Side-chain substitutions in a minibinder against a transporter associated domain-containing protein

The target was a transporter associated domain-containing protein from Eubacteriales.

Target sequence: EEDSIIKCEDNSYIVDGKVLIEDISEFLYIDIEDEHIDTIGGWAYAQLDSYPKVNDKFTYKNYEFTILKCNRKRINKLLIKNLSDK

Starting binder sequence: GAKILLNRLKNIRNKLKAGEDAKTVGRQLADLFKDIKAFRKSKGMPEASELVDDIAYTFDHFEMAAGKDEAAARSLLEIIIIRLNVAINQAQ

Computed backbone of the complex, before any changes:
């Protein structure tokens, strides 16, 4: 119903966890690869030290990832913010 | 219209950045959310939508954090502000 990648103000994006790593990598011009994980939600899950919680954050290259919606098994929505200078 | 709602949202964001009490900001955003839902309805948008449900979900998490983890509470308010902005713009 909602678009799977939504551009927001301040160079941030709301991204559905089911979006493929390949697609978001091309969209953001960021090199994200994983031999076993296909989705950005799955990849983000693997970056966390524990089960995902809403508002958990991590940085990868020039982007900050914030968990917007999740349960113990998956991340459903992410906020991805470009930290680069204007 | 949408311009008025966006201005209200901007003012609340400025209050949050200026350090206004998180529970006060949360109440202001909840009131604005009611008006945004009414605006969306006036534009023919369905009452049930993933975005509206996700905003409510984030408010629930804010309520759990408020008064317990102030950094988390303020971060969740920023997320709510971002989502409310999208909700207004979709109905524009």
């Amino acid at each position: 119903e909602e678009d799977s990648i939504i551009k927001c103000e301040d160079n941030s994006y709301i991204v559905d966890g089911k979006v493929l790593i390949e697609d978001i990598s091309e969209f953001l011009y960021i090199d994200i690869e994983d031999e076993h994980i296909d989705t950005i939600g799955g990849w983000a899950y693997a970056q966390l030290d524990s089960y995902p919680k809403v508002n958990d954050k991590f940085t990868y290259k020039n982007y900050e990832f914030t968990i917007l919606k999740c349960n113990r098994k998956r991340i459903n929505k992410l906020l991805i913010k470009n930290l680069s200078d204007k | 219209g949408a311009k008025i709602l966006l201005n209200r949202l901007k003012n609340i964001r400025n209050k949050l950045k200026a350090g206004e009490d998180a529970k006060t900001v949360g109440r202001q955003l909840a009131d604005l959310f009611k008006d945004i839902k009414a605006f969306r309805k006036s534009k023919g948008m369905p009452e049930a939508s993933e975005l509206v449900d996700d905003i409510a979900y984030t408010f629930d998490h804010f309520e759990m954090a408020a008064g317990k983890d102030e950094a988390a509470a303020r971060s969740l308010l920023e997320i709510i502000i971002i989502r409310l902005n999208v909700a207004i713009n979709q109905a524009q």

All structures and binding outcomes described here were predicted by computation, and none was measured in an assay.

The first variant put phenylalanine in place of the binder's Leu76, which lay in helix 4 against target Asn55. The predicted result was much poorer binding, and the starting design remained the running best. The ring reached target Val54 and Asn55, but binder Ser75 lost its hydrogen bond to target Lys57, and binder Arg83 its salt bridge to target Glu2. The added bulk probably shifted the helix.

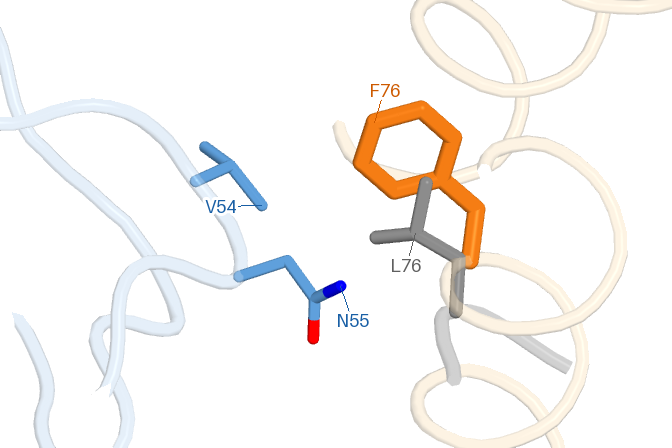
Phenylalanine in place of Leu76 beside target Val54 and Asn55, with the old side chain gray, the new one orange and target residues blue. In every panel, a dashed line is a polar contact in that particular model; the text follows the consensus of the predictions, so the two can differ.

Glutamate was next tried in place of Gln28, a helix 2 residue without lasting target contact. Following this substitution, the binder was predicted to bind more strongly, and Glu28 was carried forward in the running best. It too stayed clear of the target, so contacts did not explain the gain, although extra negative charge may have acted at a distance.

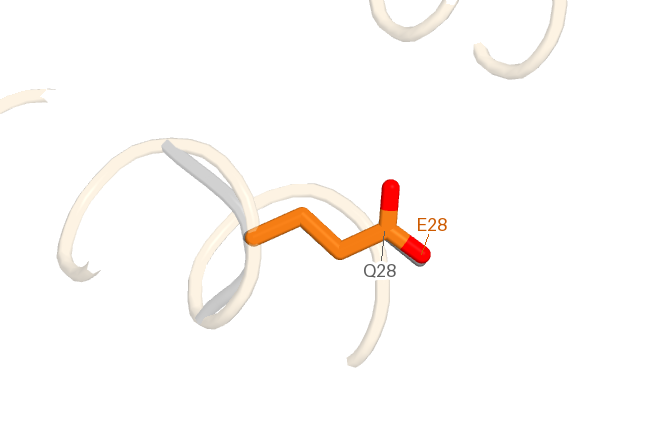
Glutamate in place of Gln28, with no target residue nearby.

In helix 4, glutamate in place of Arg83 was combined with glycine in place of Asn85 and lysine in place of Asn89. Arg83 had rested on target Ile14, Asn85 had hydrogen-bonded to target Glu9, and Asn89 had grazed that same glutamate. The variant behaved in the model as roughly equivalent to the running best and was set aside. Glu83 only brushed target Ile14 and Leu68, and Gly85 lost the hydrogen bond, but a salt bridge from Lys89 to target Glu9 may have compensated.

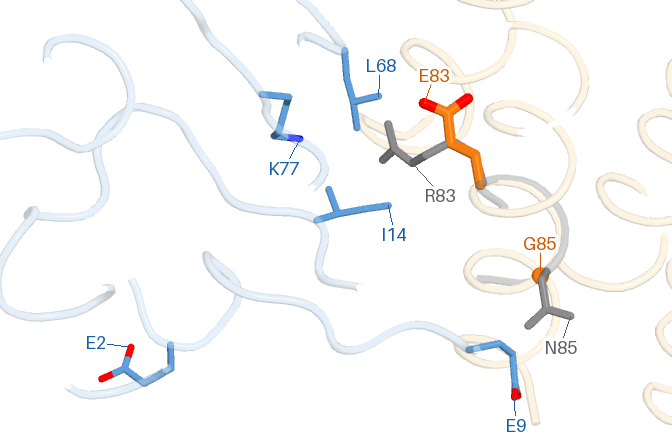
Glutamate in place of Arg83 and glycine in place of Asn85, with target Glu2, Glu9, Ile14, Leu68 and Lys77.

Another variant had alanine in place of Leu51, tryptophan in place of Tyr57 and methionine in place of Ile82. In helix 3, the Leu51 backbone had hydrogen-bonded to target Glu2, while Tyr57 had lain against target Val54 and Lys69 and hydrogen-bonded to the Cys70 backbone. Ile82, in helix 4, had covered target Cys8. The computed outcome for engagement of the target was a large loss. No reliable bound arrangement emerged, and no single substitution could be blamed.

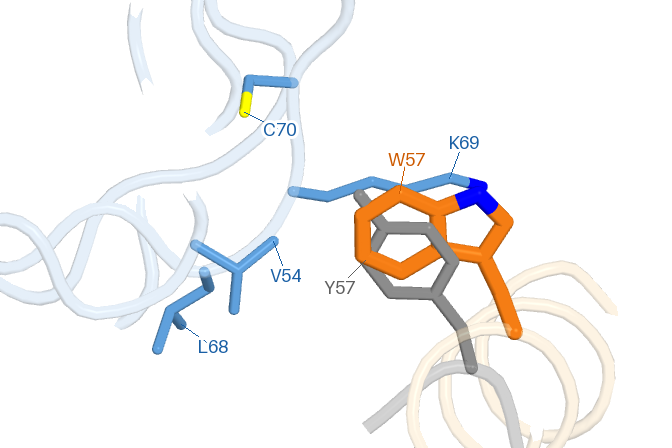
Tryptophan in place of Tyr57, with target Val54, Leu68, Lys69 and Cys70.

Glutamine in place of Ile82 changed only the residue covering target Cys8. The prediction was for far poorer binding. The binder could not be placed with confidence, suggesting that a polar amide was a poor replacement for branched hydrocarbon on this nonpolar part of the target's strand.

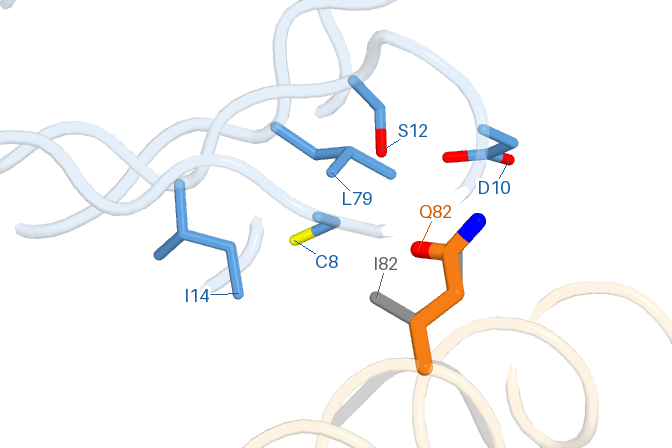
Glutamine in place of Ile82, overlaid on the earlier design's pose, with target Cys8, Asp10, Ser12, Ile14 and Leu79.

Lysine was then put in place of Arg27, which sat in helix 2 away from the target. After this change, the binder was expected to bind about as strongly as before, and arginine stayed. Lysine likewise found no partner, and keeping the positive charge probably left little altered.

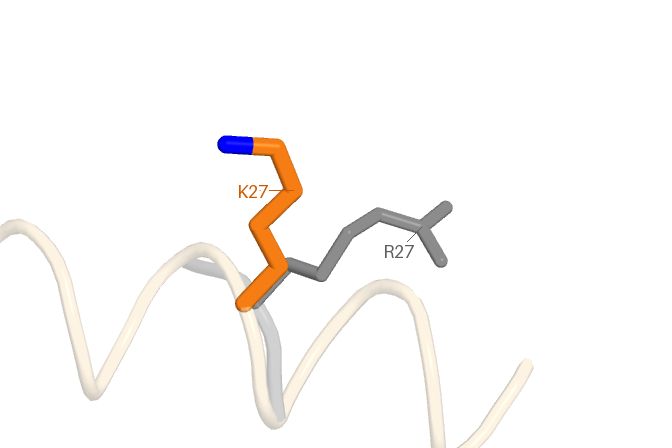
Lysine in place of Arg27, with no target residue in range.

Lysine in place of Glu50 came together with alanine in place of Ile79 and glutamate in place of Arg83. Glu50, in helix 3, had formed a salt bridge with target Lys77 while lying near the like-charged Glu2 and Asp16. Ile79 and Arg83 had leaned on target Leu68 and Ile14, respectively. The modelled variant was about equal to the running best and was not kept. Lys50 paired with target Asp16 but now faced the positive Lys77, while Ala79 and Glu83 made only glancing contacts. Gains elsewhere, including a salt bridge from binder Glu78 to target Lys81, may have offset the thinner packing.

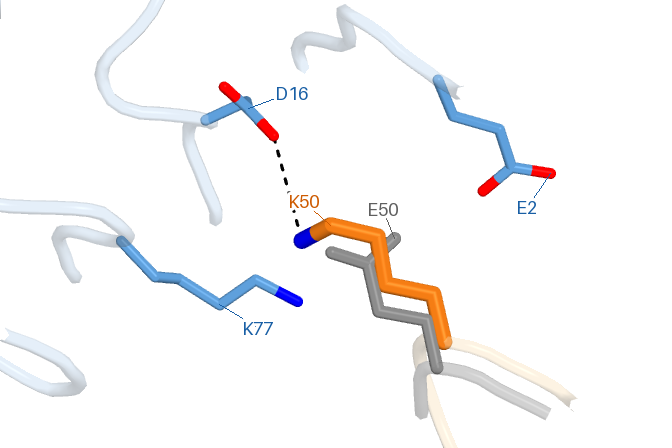
Lysine in place of Glu50, with target Glu2, Asp16 and Lys77.

Glutamate in place of Lys34 reversed a helix 2 charge that had no stable target partner. The predicted effect on engagement was a loss. Glu34 made no contact either, leaving the cause unclear, but added negative charge on this helix was evidently no general remedy.

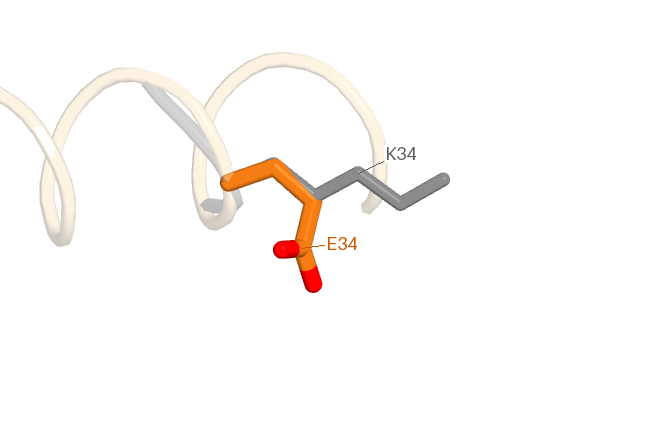
Glutamate in place of Lys34, with no target residue close by.

Glutamine in place of His61 altered a helix 3 residue that rested on target Val54. Much poorer binding was predicted. The complex had no dependable geometry, perhaps because a flexible amide could not reproduce the packing of a flat ring on this loop valine.

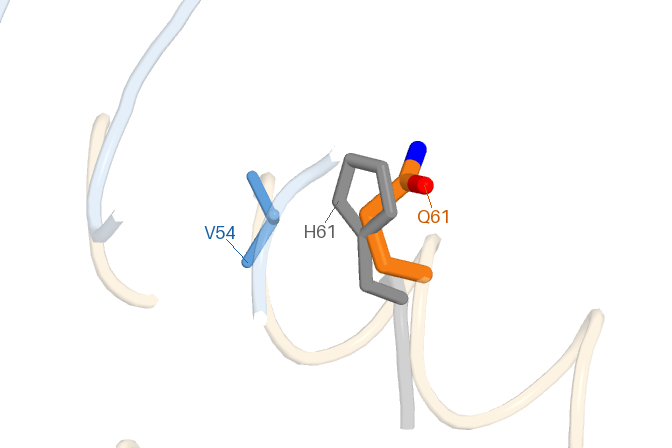
Glutamine in place of His61, with target Val54.

The next variant carried lysine in place of Arg13, valine in place of Ile36 and tyrosine in place of Arg83. The first two sites, in helices 1 and 2, had lacked persistent target contacts, whereas Arg83 had met target Ile14. With these substitutions the binder was predicted to bind more strongly, and all three joined Glu28 in the running best. Tyr83 kept the packing on target Ile14, Lys13 grazed target Asp10, Val36 stayed apart, and binder Glu50 no longer lay near target Glu2. An aromatic ring may have suited the nonpolar isoleucine, although its contribution was not isolated.

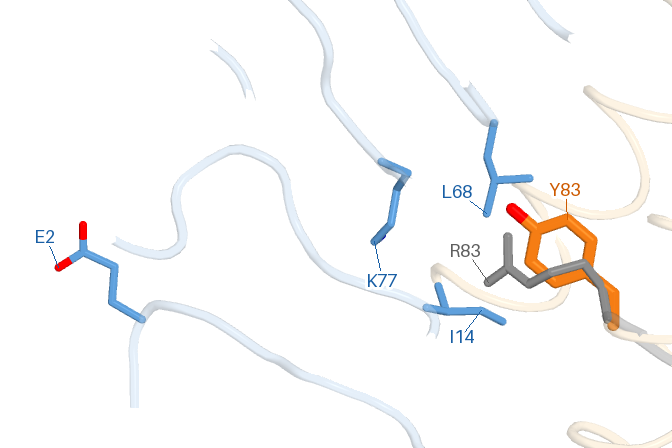
Tyrosine in place of Arg83, with target Glu2, Ile14, Leu68 and Lys77.

Glycine in place of Ala72 removed a helix 4 methyl group at a site that skimmed target Asn55. In prediction this variant behaved much like the running best, which was retained. The Gly72 backbone hydrogen-bonded to that asparagine, a gain possibly cancelled by glycine's weak preference for helices.

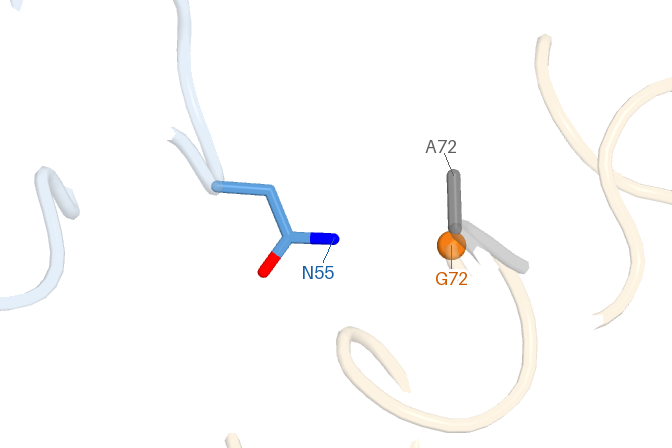
Glycine in place of Ala72, with target Asn55.

Tryptophan was then introduced in place of Tyr57, His61 and Ile82, which between them had contacted target Val54, Lys69, Cys70 and Cys8. The outcome for modelled engagement was a large loss. No trustworthy binding mode was found. Three bulky rings may have crowded the interface, and the tyrosine hydroxyl was also gone.

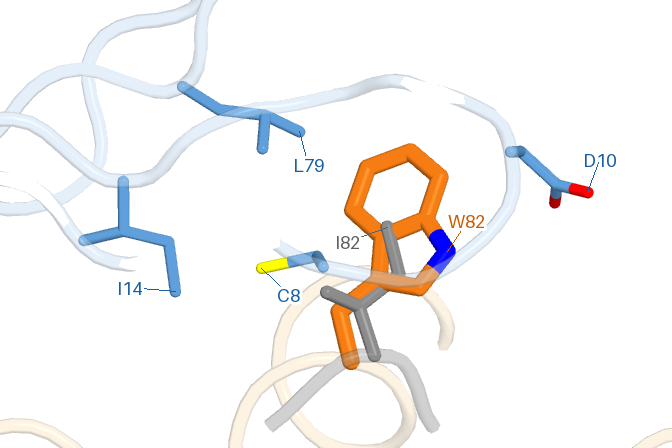
Tryptophan in place of Ile82, with target Cys8, Asp10, Ile14 and Leu79.

Tyrosine in place of Asp54 changed the helix 3 residue that formed salt bridges with target Lys69 and Lys77. The computed result was far poorer binding. The binder's position became uncertain, probably because a large neutral ring could not replace a compact carboxylate between two positive charges.

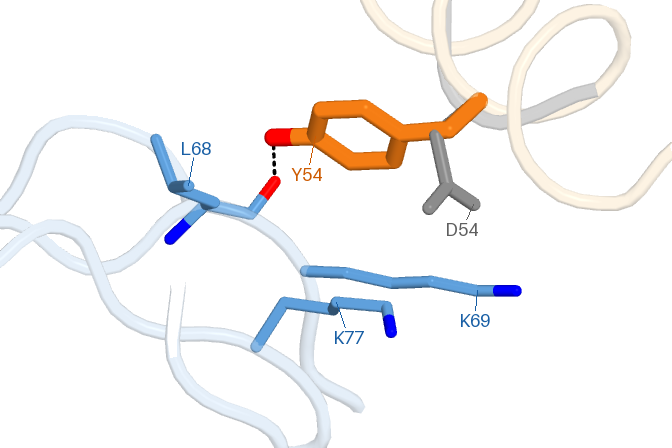
Tyrosine in place of Asp54, with target Leu68, Lys69 and Lys77.

Tryptophan in place of His61, the neighbour of target Val54, was also tested alone. Following this substitution, the binder was expected to bind more weakly. Trp61 lay against both target Lys53 and Val54, so wider contact did not ensure improvement, and the smaller histidine presumably fitted better.

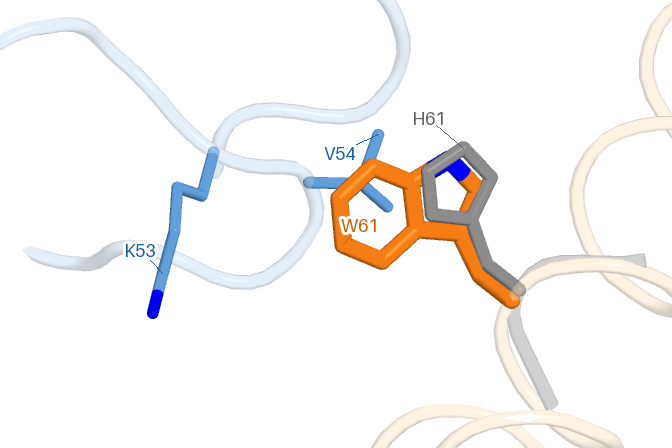
Tryptophan in place of His61, with target Lys53 and Val54.

Tyrosine in place of His61 was joined by asparagine in place of Ala72 and threonine in place of Ser75. On the target, the histidine had met Val54, the alanine had brushed Asn55, and the serine had hydrogen-bonded to Asn55 and Lys57. The variant behaved as a compromised binder in the model. Tyr61 still met target Val54 and Asn72 hydrogen-bonded to target Asn55, but Thr75 made neither of serine's bonds and binder Leu76 lost its packing. Those losses may have outweighed the new bond.

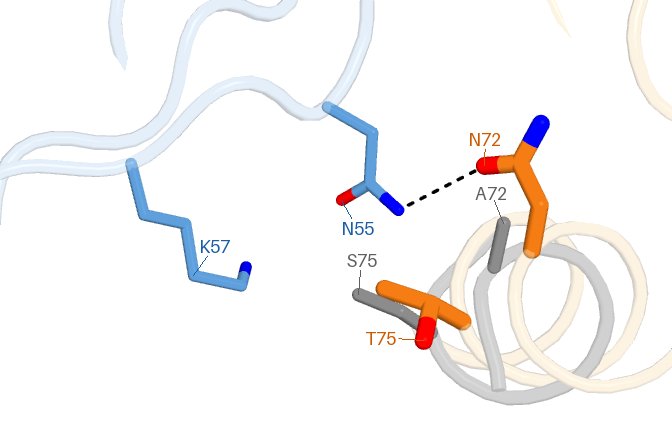
Threonine in place of Ser75 and asparagine in place of Ala72, with target Asn55 and Lys57.

Leucine in place of Phe39 altered a helix 2 position outside the interface. Predicted engagement was essentially unchanged, and phenylalanine was kept. Leu39 also made no lasting target contact, and one hydrophobic residue apparently served as well as the other.

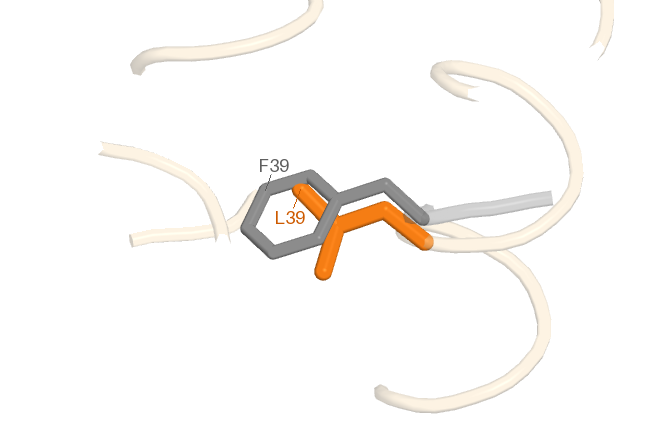
Leucine in place of Phe39, with no target residue nearby.

A helix 4 variant had tyrosine in place of Ala72, leucine in place of Ile79 and phenylalanine in place of Val86. The original residues had, respectively, grazed target Asn55 and rested on target Leu68 and Ile6. The net prediction was much poorer binding. Tyr72 reached target Lys53 and the Val54 backbone, Leu79 stayed on target Leu68, and Phe86 spread over target Ile6, Cys8 and Ile14. However, binder Ser75, Leu76 and Ile82 lost their respective contacts with target Lys57, Asn55 and Cys8, suggesting that the large rings displaced useful neighbours.

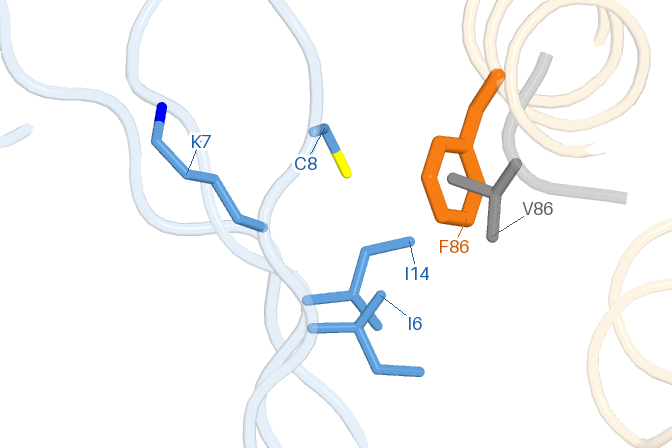
Phenylalanine in place of Val86, with target Ile6, Lys7, Cys8 and Ile14.

Isoleucine in place of Lys37 in helix 2 was combined with lysine in place of both Ala48 in a loop and Met64 in helix 3. None had been in steady contact with the target. Afterwards the binder was computed to bind about as strongly as before, and the running best stood. The new residues also stayed off the interface, which probably explained their indifference.

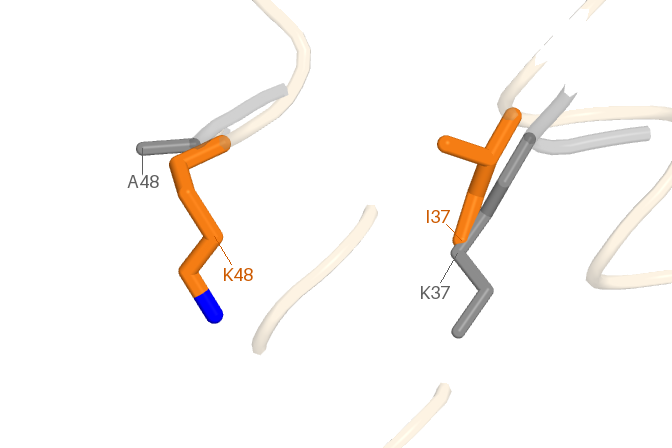
Lysine in place of Ala48 and isoleucine in place of Lys37, with no target residue in range.

Glutamate in place of both Lys13 and His61 accompanied phenylalanine in place of Tyr57. Lys13 had skimmed target Asp10, His61 had met target Val54, and Tyr57 had engaged target Val54, Lys69 and Cys70. The predicted outcome for engagement was a large loss. Neither glutamate held a contact, and Phe57, lacking a hydroxyl to bond with the target backbone, only brushed target Lys69. Binder Ser75 and Ile82 also left target Lys57 and Cys8, so the changes together probably unseated helix 4 as well.

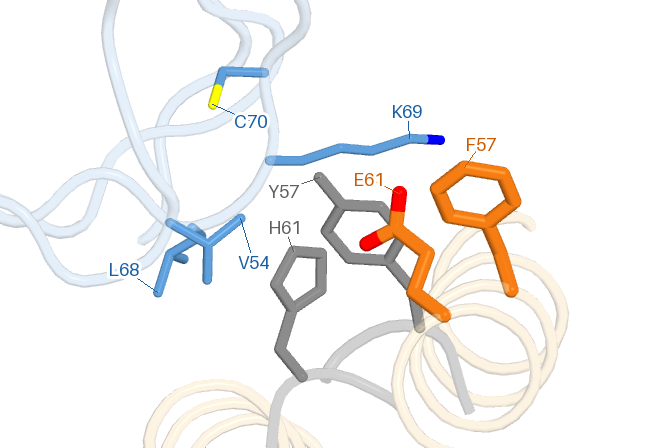
Phenylalanine in place of Tyr57 and glutamate in place of His61, with target Val54, Leu68, Lys69 and Cys70.

The best design overall carried lysine in place of Arg13, glutamate in place of Gln28, valine in place of Ile36 and tyrosine in place of Arg83. It was predicted to bind far better than the starting design, through a confidently modelled interface.

Final binder sequence: GAKILLNRLKNIKNKLKAGEDAKTVGRELADLFKDVKAFRKSKGMPEASELVDDIAYTFDHFEMAAGKDEAAARSLLEIIIIYLNVAINQAQ

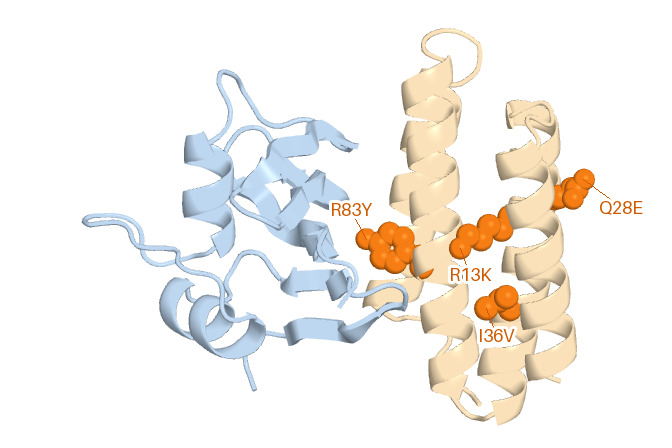
The whole final complex, with the target pale blue, the binder pale orange and side chains differing from the start as orange spheres.

The predictions favored an interface carried by binder helices 3 and 4. On helix 3, they favored a carboxylate at position 54 between target Lys69 and Lys77, and histidine at 61 against target Val54. Tyrosine at 57 supplied both packing and a hydrogen bond to the target's Cys70 backbone, although it was only ever replaced in combinations. On helix 4, the preferred pattern was a small hydroxyl at 75 for target Asn55 and Lys57, leucine at 76, and branched aliphatic residues at 82 and 86 over target Cys8 and Ile6. Tyrosine at 83, on target Ile14, belonged to an improving combination, while the contacts of binder Glu50, Ile79 and Asn85 could be traded for others.

The predictions disfavored larger rings at 61 and 76, glutamine at 61 or 82, tyrosine at 54, and combinations that won new contacts at the expense of Ser75 or Ile82. Away from the interface most substitutions were tolerated, but glutamate was favored at 28 and disfavored at 34, for reasons the contacts did not reveal.